# Mutating a minibinder against beta-phosphoglucomutase

The binder covers a mixed surface on beta-phosphoglucomutase from Cytophagales. In one part, helices present methionine, isoleucine and phenylalanine alongside a glutamine and a lysine. Another part is more polar, with histidines, glutamines and basic side chains, and a loop adds a proline and an aspartate.

Target sequence: MKAVIFDMDGVIVDTNPTHHTAWHRYFEQHGKPLTDADFLQHVSGKHNSQIVRHLFADKPLTEAEIQQLGDEKEALFRDLYKSVITPVPGIPAFLKALKEAGIKTAVGTSAPLANLDFVLDELDLRPYFDVLLHERSITHPKPDPEVYQKAMSMLGVSPEESVIFEDSMTGIQAAKASGAYVVGVATTQSPDELRPFVNDVIRDFTEMNLSRLQEGVSVS

Starting binder, 67 residues: QTEIEEYDRQAEYQARLLRAMKEAGNITLEQYLLWLEYMLKHNPMSEEMRQKILDEIEEVKAEIAAQ

The two are predicted to dock like this:
């Protein structure tokens, strides 16, 4: 094992509750408050472009306008999250252990650069990462493996030498398609829901260490 | 209508990726089945696309049973 690659949302930070609040508030600001059923049908598990197209379905929008509207929601998210931002438990100590062991690290997120910068700067985690990939770093978003393949290429490692931490089914598909060892982080879904799809499952990084990870990779 | 056509394109793309993952050995045949079942439960799609996924599921189940 020579590299560890992290998703950001639900892995480094538990952002899903604040994204949920941000979407409800964003729709409310546009005169379209959501019920829980509407949220599940039109927002949950969707890309920002799909959600924005639904929210503004009464207007023709260019791709640039869709991106700008998504960026507005992400700015609202950052404003809401700043007062409550905290890392997933154990991740700073785990990152320190990886760095001390000479293990290469990357972030592979679907999030915009502004969100990546916000998280890393607020938590002082930037020095722990060798490669940072975000929504603009790739052409084909998750579940396509491109983000993880690009991270491995830039780190100079093979899939067999790599571990990926993911919390979402879409991200787990991308990670498995890359050929790496995949650890599910149960911040969004339960350990039992994740277990059939991944090589290992943790609730947070207090449950992970280099010994457990190295042993899991060797047996797989 | 245009929305459902977009959903079907996304489902088809995801199904193609899953087949490629299985063929590359990145997931087992049993995991491929679980992924297809997950798509039916969680992905929006037309009834025509749903039936295509169901047919693939039945073929995979038969393949597993033949092992």

All structures and outcomes here are computed, and none has been measured. Each variant is made from, and compared with, the best design so far, called the parent. Target residues are marked as such, and all others belong to the binder.

## M21I and N26G

Computed binding goes down sharply. M21, in helix 1, lies across target Q173, K176 and A177, whereas the shorter, branched isoleucine reaches only the alanine. In the following loop, glycine gives up the hydrogen bond from N26 to the backbone of target A177. Either loss could be responsible.

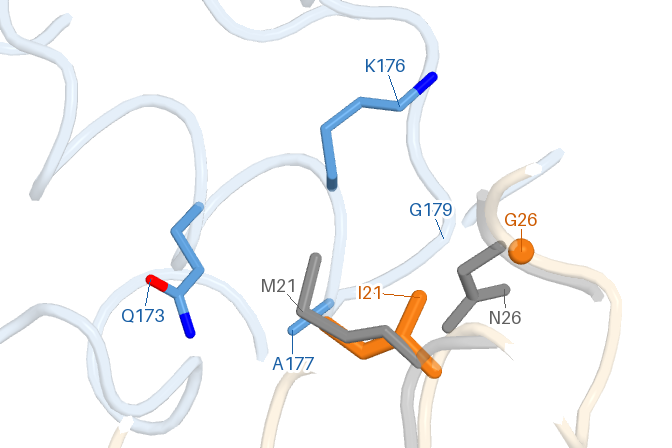
M21I and N26G near target Q173, K176 and A177, with old side chains in gray, new ones in orange and target residues in blue. Each close-up shows one of several predicted models, with close polar atoms joined by dashes; only those that persist from model to model count as bonds in the text.

## Y7N and I27H

This pair is predicted to impair binding severely. In the parent, Y7 of helix 1 only grazes target K46 and Q50, while loop residue I27 rests against target K176. The variant cannot be placed reliably on the target. Histidine may suit the lysine's hydrocarbon stem less well than isoleucine does, but the two mutations are not separated.

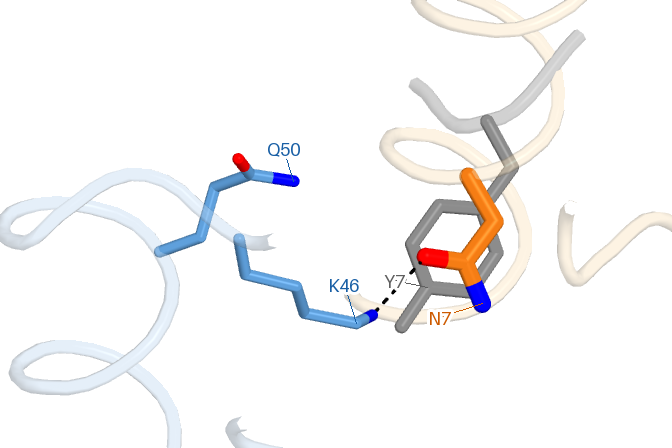
Y7N beside target K46 and Q50.

## Q31E and P44V

Computed binding goes up, and this variant becomes the parent. In the loop, P44 has no lasting contact, but valine settles against target Q41. Glutamate at 31, in helix 2, cannot donate the hydrogen bond that glutamine makes to the backbone of target P196, and only skims that residue and target K176. Y7 also gains a hydrogen bond to target H42. The gains plausibly outweigh the loss.

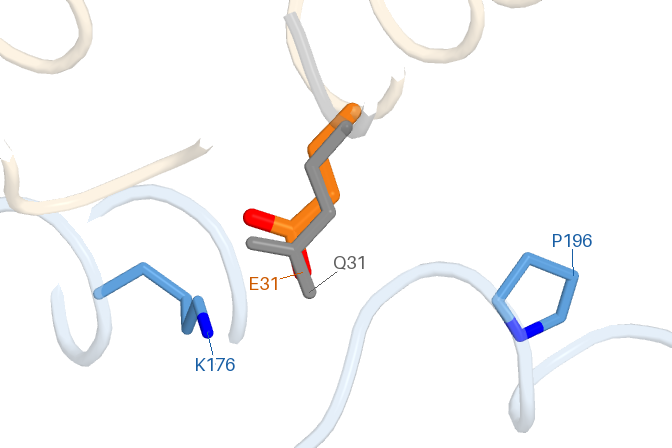
Q31E with target K176 and P196.

## Y7D and E31Q

Together these are predicted to improve binding, and both are carried forward. Aspartate trades the tyrosine's hydrogen bond to target H42 for a salt bridge with target K46. One helical turn away, E3 now engages both of those residues, so acidic side chains appear to suit this patch. Q31 also recovers its bond to the backbone of target P196, so neither mutation can take sole credit.

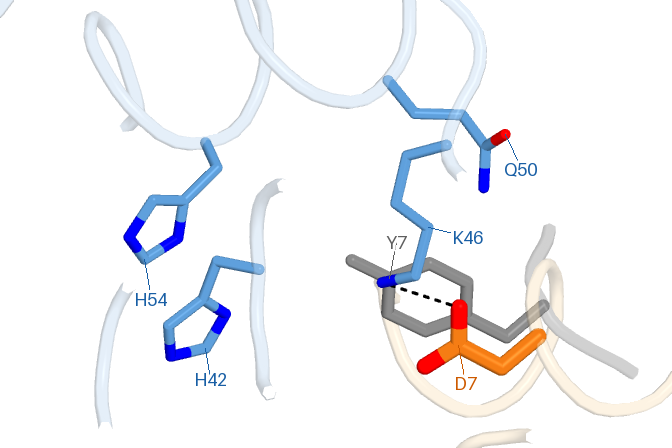
Y7D among target H42, K46, Q50 and H54.

## Q10A and W35F

Computed binding is essentially unchanged, and the parent stays. Alanine removes a hydrogen bond from helix 1 to target Q50. In helix 2, W35 covers target M169, I172, Q173 and F197, and phenylalanine retains only Q173 and F197 from that patch. New contacts may compensate: Q14 meets target P143, and Y38 hydrogen-bonds to target Q189.

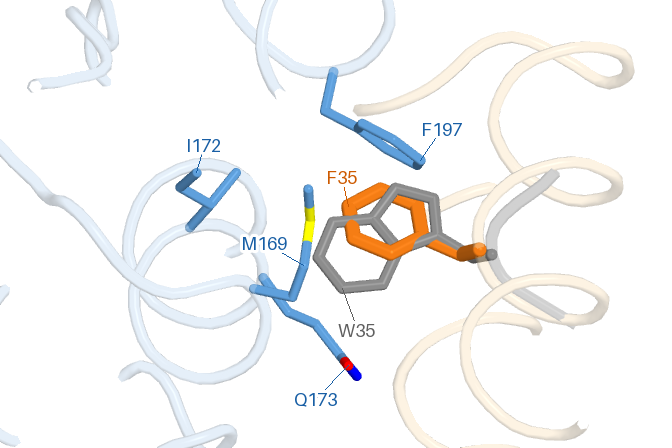
W35F facing target M169, I172, Q173 and F197.

## E3S and L18H

Here computed binding goes down steeply. E3 hydrogen-bonds to target H42 and H54 and pairs with target K46, and the short, neutral serine keeps none of this. Histidine at 18 touches target Q173 as leucine does, but Q14 loses its hydrogen bonds to that glutamine, and Q10 lets go of target Q50. Although L17 gains contact with target A177, helix 1 seems disturbed along much of its length.

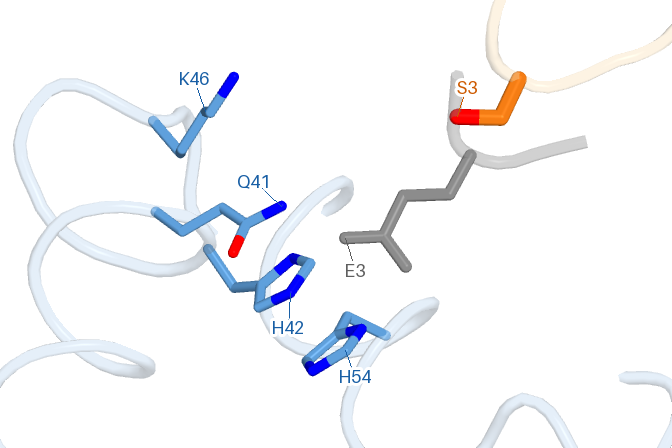
E3S near target H42, K46 and H54.

## D7Y and Q10A

These mutations are predicted to impair binding. Tyrosine regains its bond to target H42, but E3 loses its own, and the salt bridges to target K46 disappear. Alanine again gives up the bond to target Q50. Since Q10A is tolerated alongside W35F, losing the aspartate is the likelier cause.

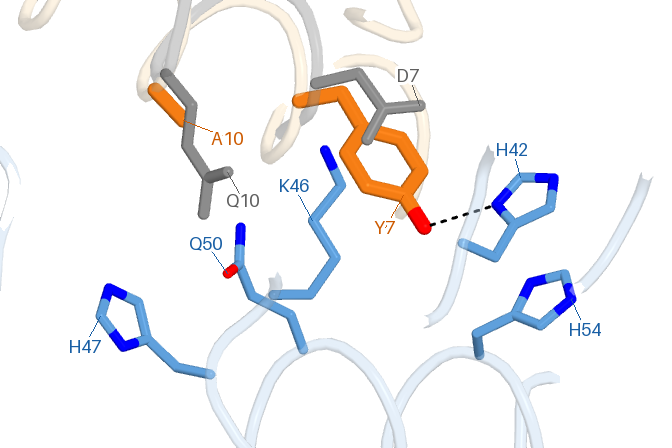
D7Y and Q10A with target H42, K46 and Q50.

## E3L and L34Y

Computed binding drops a long way, and the variant has no dependable position on the target. Leucine cannot reproduce the polar bonds of E3 to target H42, K46 and H54. Tyrosine adds bulk and a hydroxyl where L34, in helix 2, sits against target F197. Either could unseat the binder.

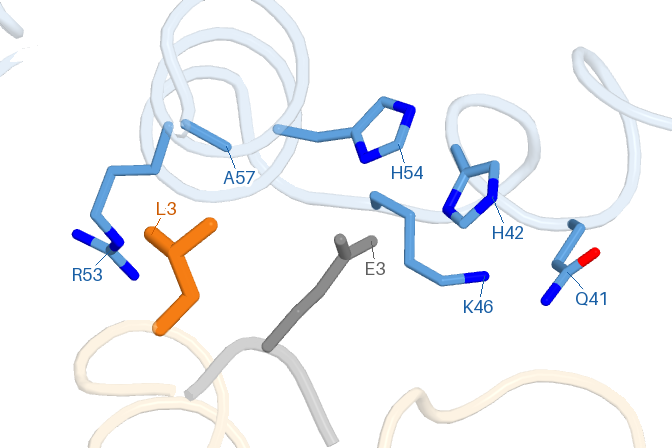
E3L beside target H42, K46, R53 and H54.

## E6S and M21H

The pair is predicted to impair binding strongly. E6 leans on target Q50, which serine scarcely reaches. Histidine at 21 stays against target K176 and A177, even bonding to the lysine's backbone, but misses target Q173. V44 also leaves target Q41. Both replacements of M21 thus lose target Q173, which hints that methionine's flexible reach matters, though neither is tested alone.

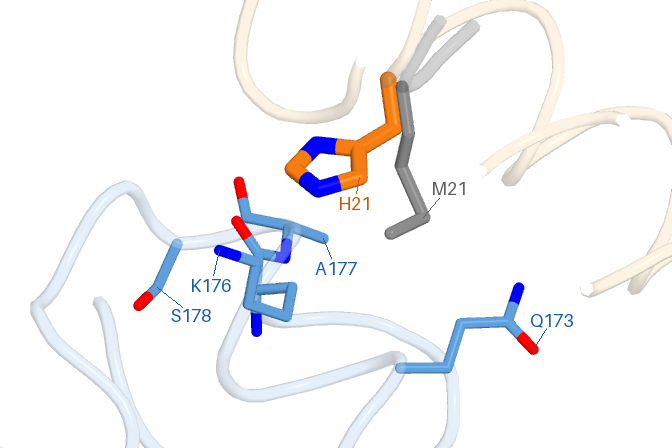
M21H against target Q173, K176 and A177.

## Q10R and I27Y

Computed binding goes far down, with no trustworthy complex to inspect. Arginine replaces the glutamine bonded to target Q50 and may bring positive charge too near target K46. Tyrosine may be too large for the place I27 occupies against target K176.

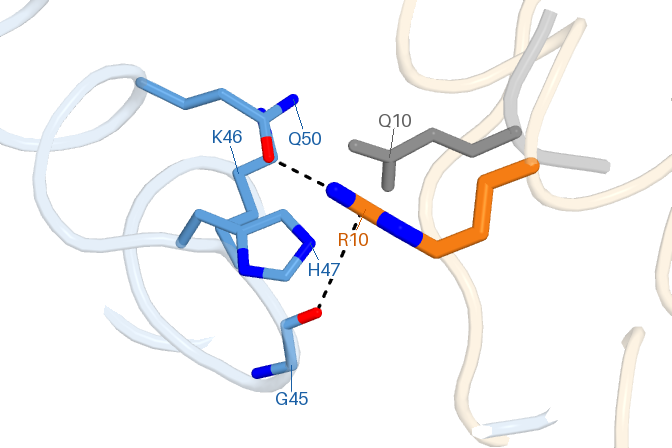
Q10R near target K46, H47 and Q50.

## Y13K and W35F

With these, computed binding goes down. Y13, in helix 1, hydrogen-bonds to target D144, but lysine finds no stable partner despite its complementary charge. Phenylalanine at 35 loses target I172, and the bond from Q10 to target Q50 also goes. The earlier tolerance of W35F points tentatively to Y13K.

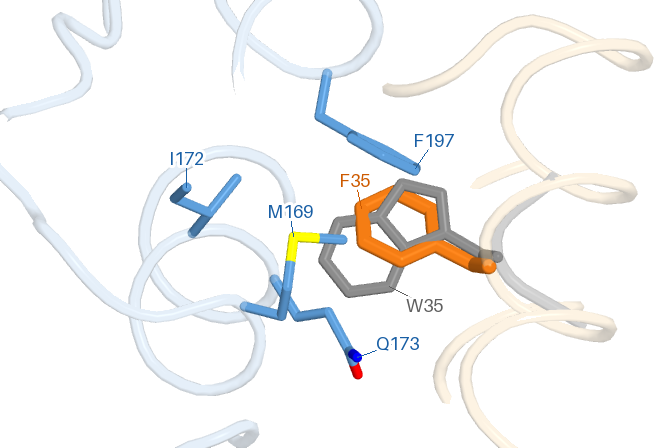
W35F with target M169, I172, Q173 and F197.

## E3L and W35I

This combination is predicted to impair binding greatly, and the binder's placement becomes uncertain. Leucine again removes the carboxylate that serves target H42, K46 and H54. Isoleucine probably cannot span the patch from target M169 to F197 as the broad tryptophan ring does.

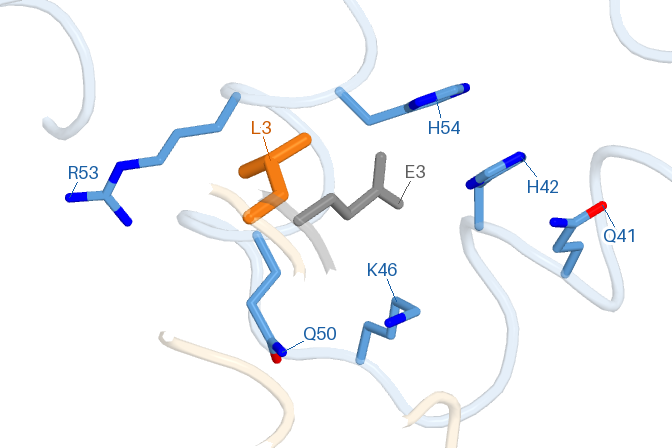
E3L among target H42, K46, Q50 and H54.

## Q10T and L34F

Computed binding falls heavily, and there is no reliable arrangement to explain why. Threonine is shorter than the glutamine that reaches target Q50, and less comfortable in a helix. Phenylalanine may crowd target F197 where leucine fits, a reading consistent with the L34Y variant.

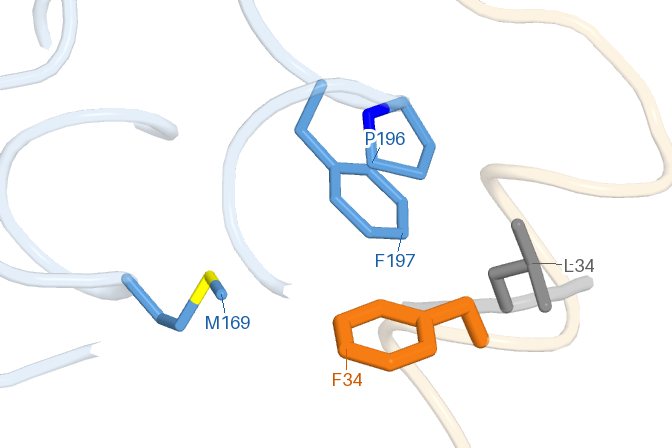
L34F beside target M169, P196 and F197.

## E3D and Q31K

These are predicted to impair binding by a wide margin. Aspartate keeps the charge and the bond to target H42, but loses target K46 and H54, presumably because it is one carbon shorter. Lysine at 31 still bonds to the backbone of target P196. Elsewhere, Y38 gains target Q189 and F197, while M21 loses target Q173 and V44 loses target Q41. The shortened acid is a plausible cause, though not an isolated one.

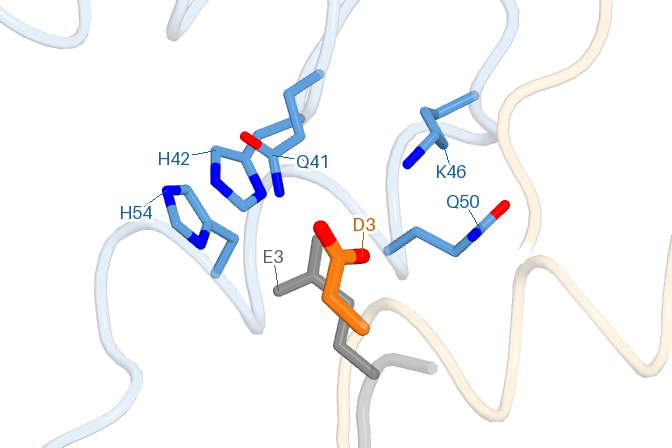
E3D near target H42, K46 and H54.

## D7N and W35L

Computed binding goes down sharply. Neutral asparagine only brushes target K46 and Q50, and the salt bridges to that lysine vanish at both 7 and 3. Leucine at 35 gives up target M169 and I172. Q14 gains contact with target P143 but loses its backbone hydrogen bond with target Q173. Weaker charge pairing and reduced hydrophobic cover may both contribute.

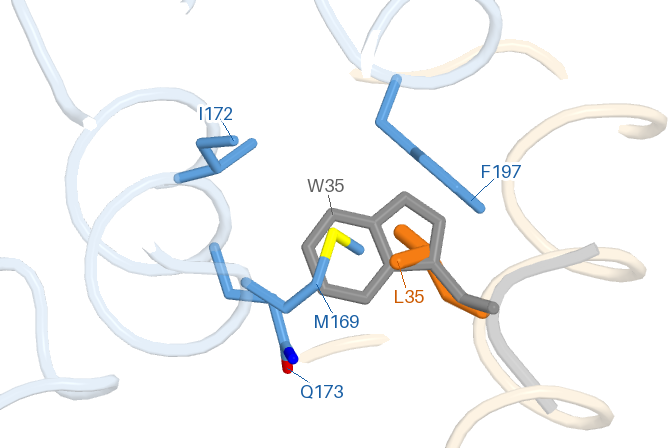
W35L facing target M169, I172, Q173 and F197.

## R9E and K22T

The pair is predicted to improve binding, and the variant becomes the parent. Neither helix 1 position holds a contact with the target before or after, but E6 gains a salt bridge with target R53. Removing R9 may free E6 from a partner on its own helix, or a more negative binder may suit this basic patch. The contacts do not settle which.

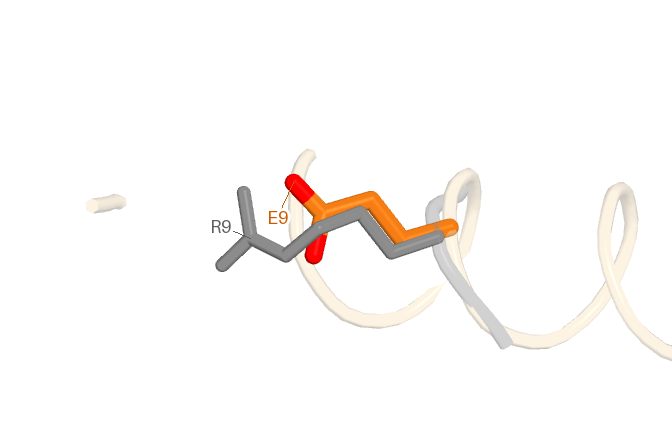
R9E, with no target residue near enough to be drawn.

## E6R and W35F

Computed binding goes down. Arginine replaces the salt bridge to target R53 with a close approach of like charges. Phenylalanine again loses target I172, Q10 loses its bond to target Q50, and Y38 comes to rest against target Q189. Given the neutral result for W35F with Q10A, repulsion is the more likely explanation.

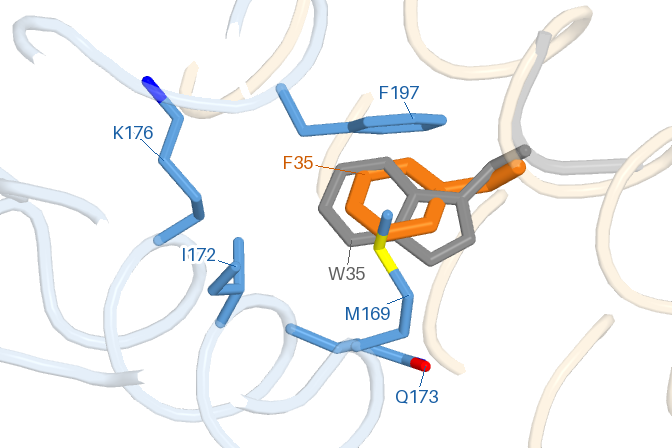
W35F among target M169, I172, Q173, K176 and F197.

## The final design: Y7D, R9E, K22T and P44V

The best design is the parent produced by R9E and K22T, which inherits D7 and V44 and has the original glutamine back at 31. Its computed binding is far above that of the start, and its interface is predicted with confidence.

Final sequence: QTEIEEDDEQAEYQARLLRAMTEAGNITLEQYLLWLEYMLKHNVMSEEMRQKILDEIEEVKAEIAAQ

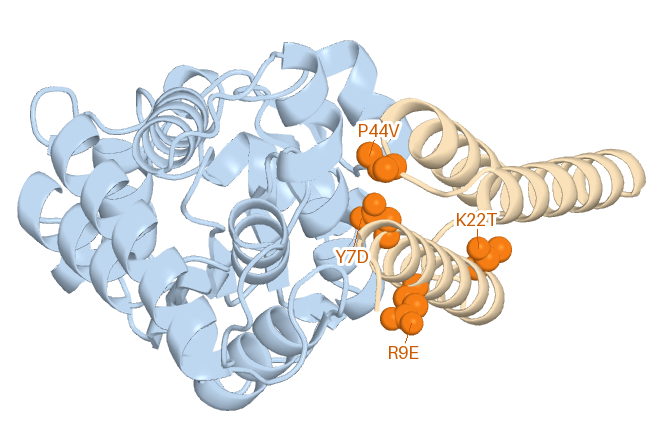
The final complex, with the target in pale blue, the binder in pale orange and side chains that differ from the start as orange spheres.

## What this target wants from a binder

The predictions favor an acidic start to helix 1: a full-length glutamate at 3 for target H42, K46 and H54, glutamate at 6 for target R53, and aspartate at 7 for target K46. Further along, they favor keeping Y13 for its hydrogen bond to target D144, and Q14, L17, L18 and a flexible M21 around target Q173. The amides of N26 and Q31 bond to target backbone, while aliphatic I27 and V44 meet target K176 and Q41, respectively.

On helix 2, the predictions favor leucine at 34 and an aromatic ring at 35 for the hydrophobic patch around target M169 and F197. Tryptophan covers the most, although phenylalanine is tolerated when paired with Q10A.

Computed binding is lower in variants that shorten E3, neutralize or reverse the acidic positions, replace M21, put rings at 27 or 34, or make 35 aliphatic. These are the changes to avoid, bearing in mind that each is seen only alongside a second mutation.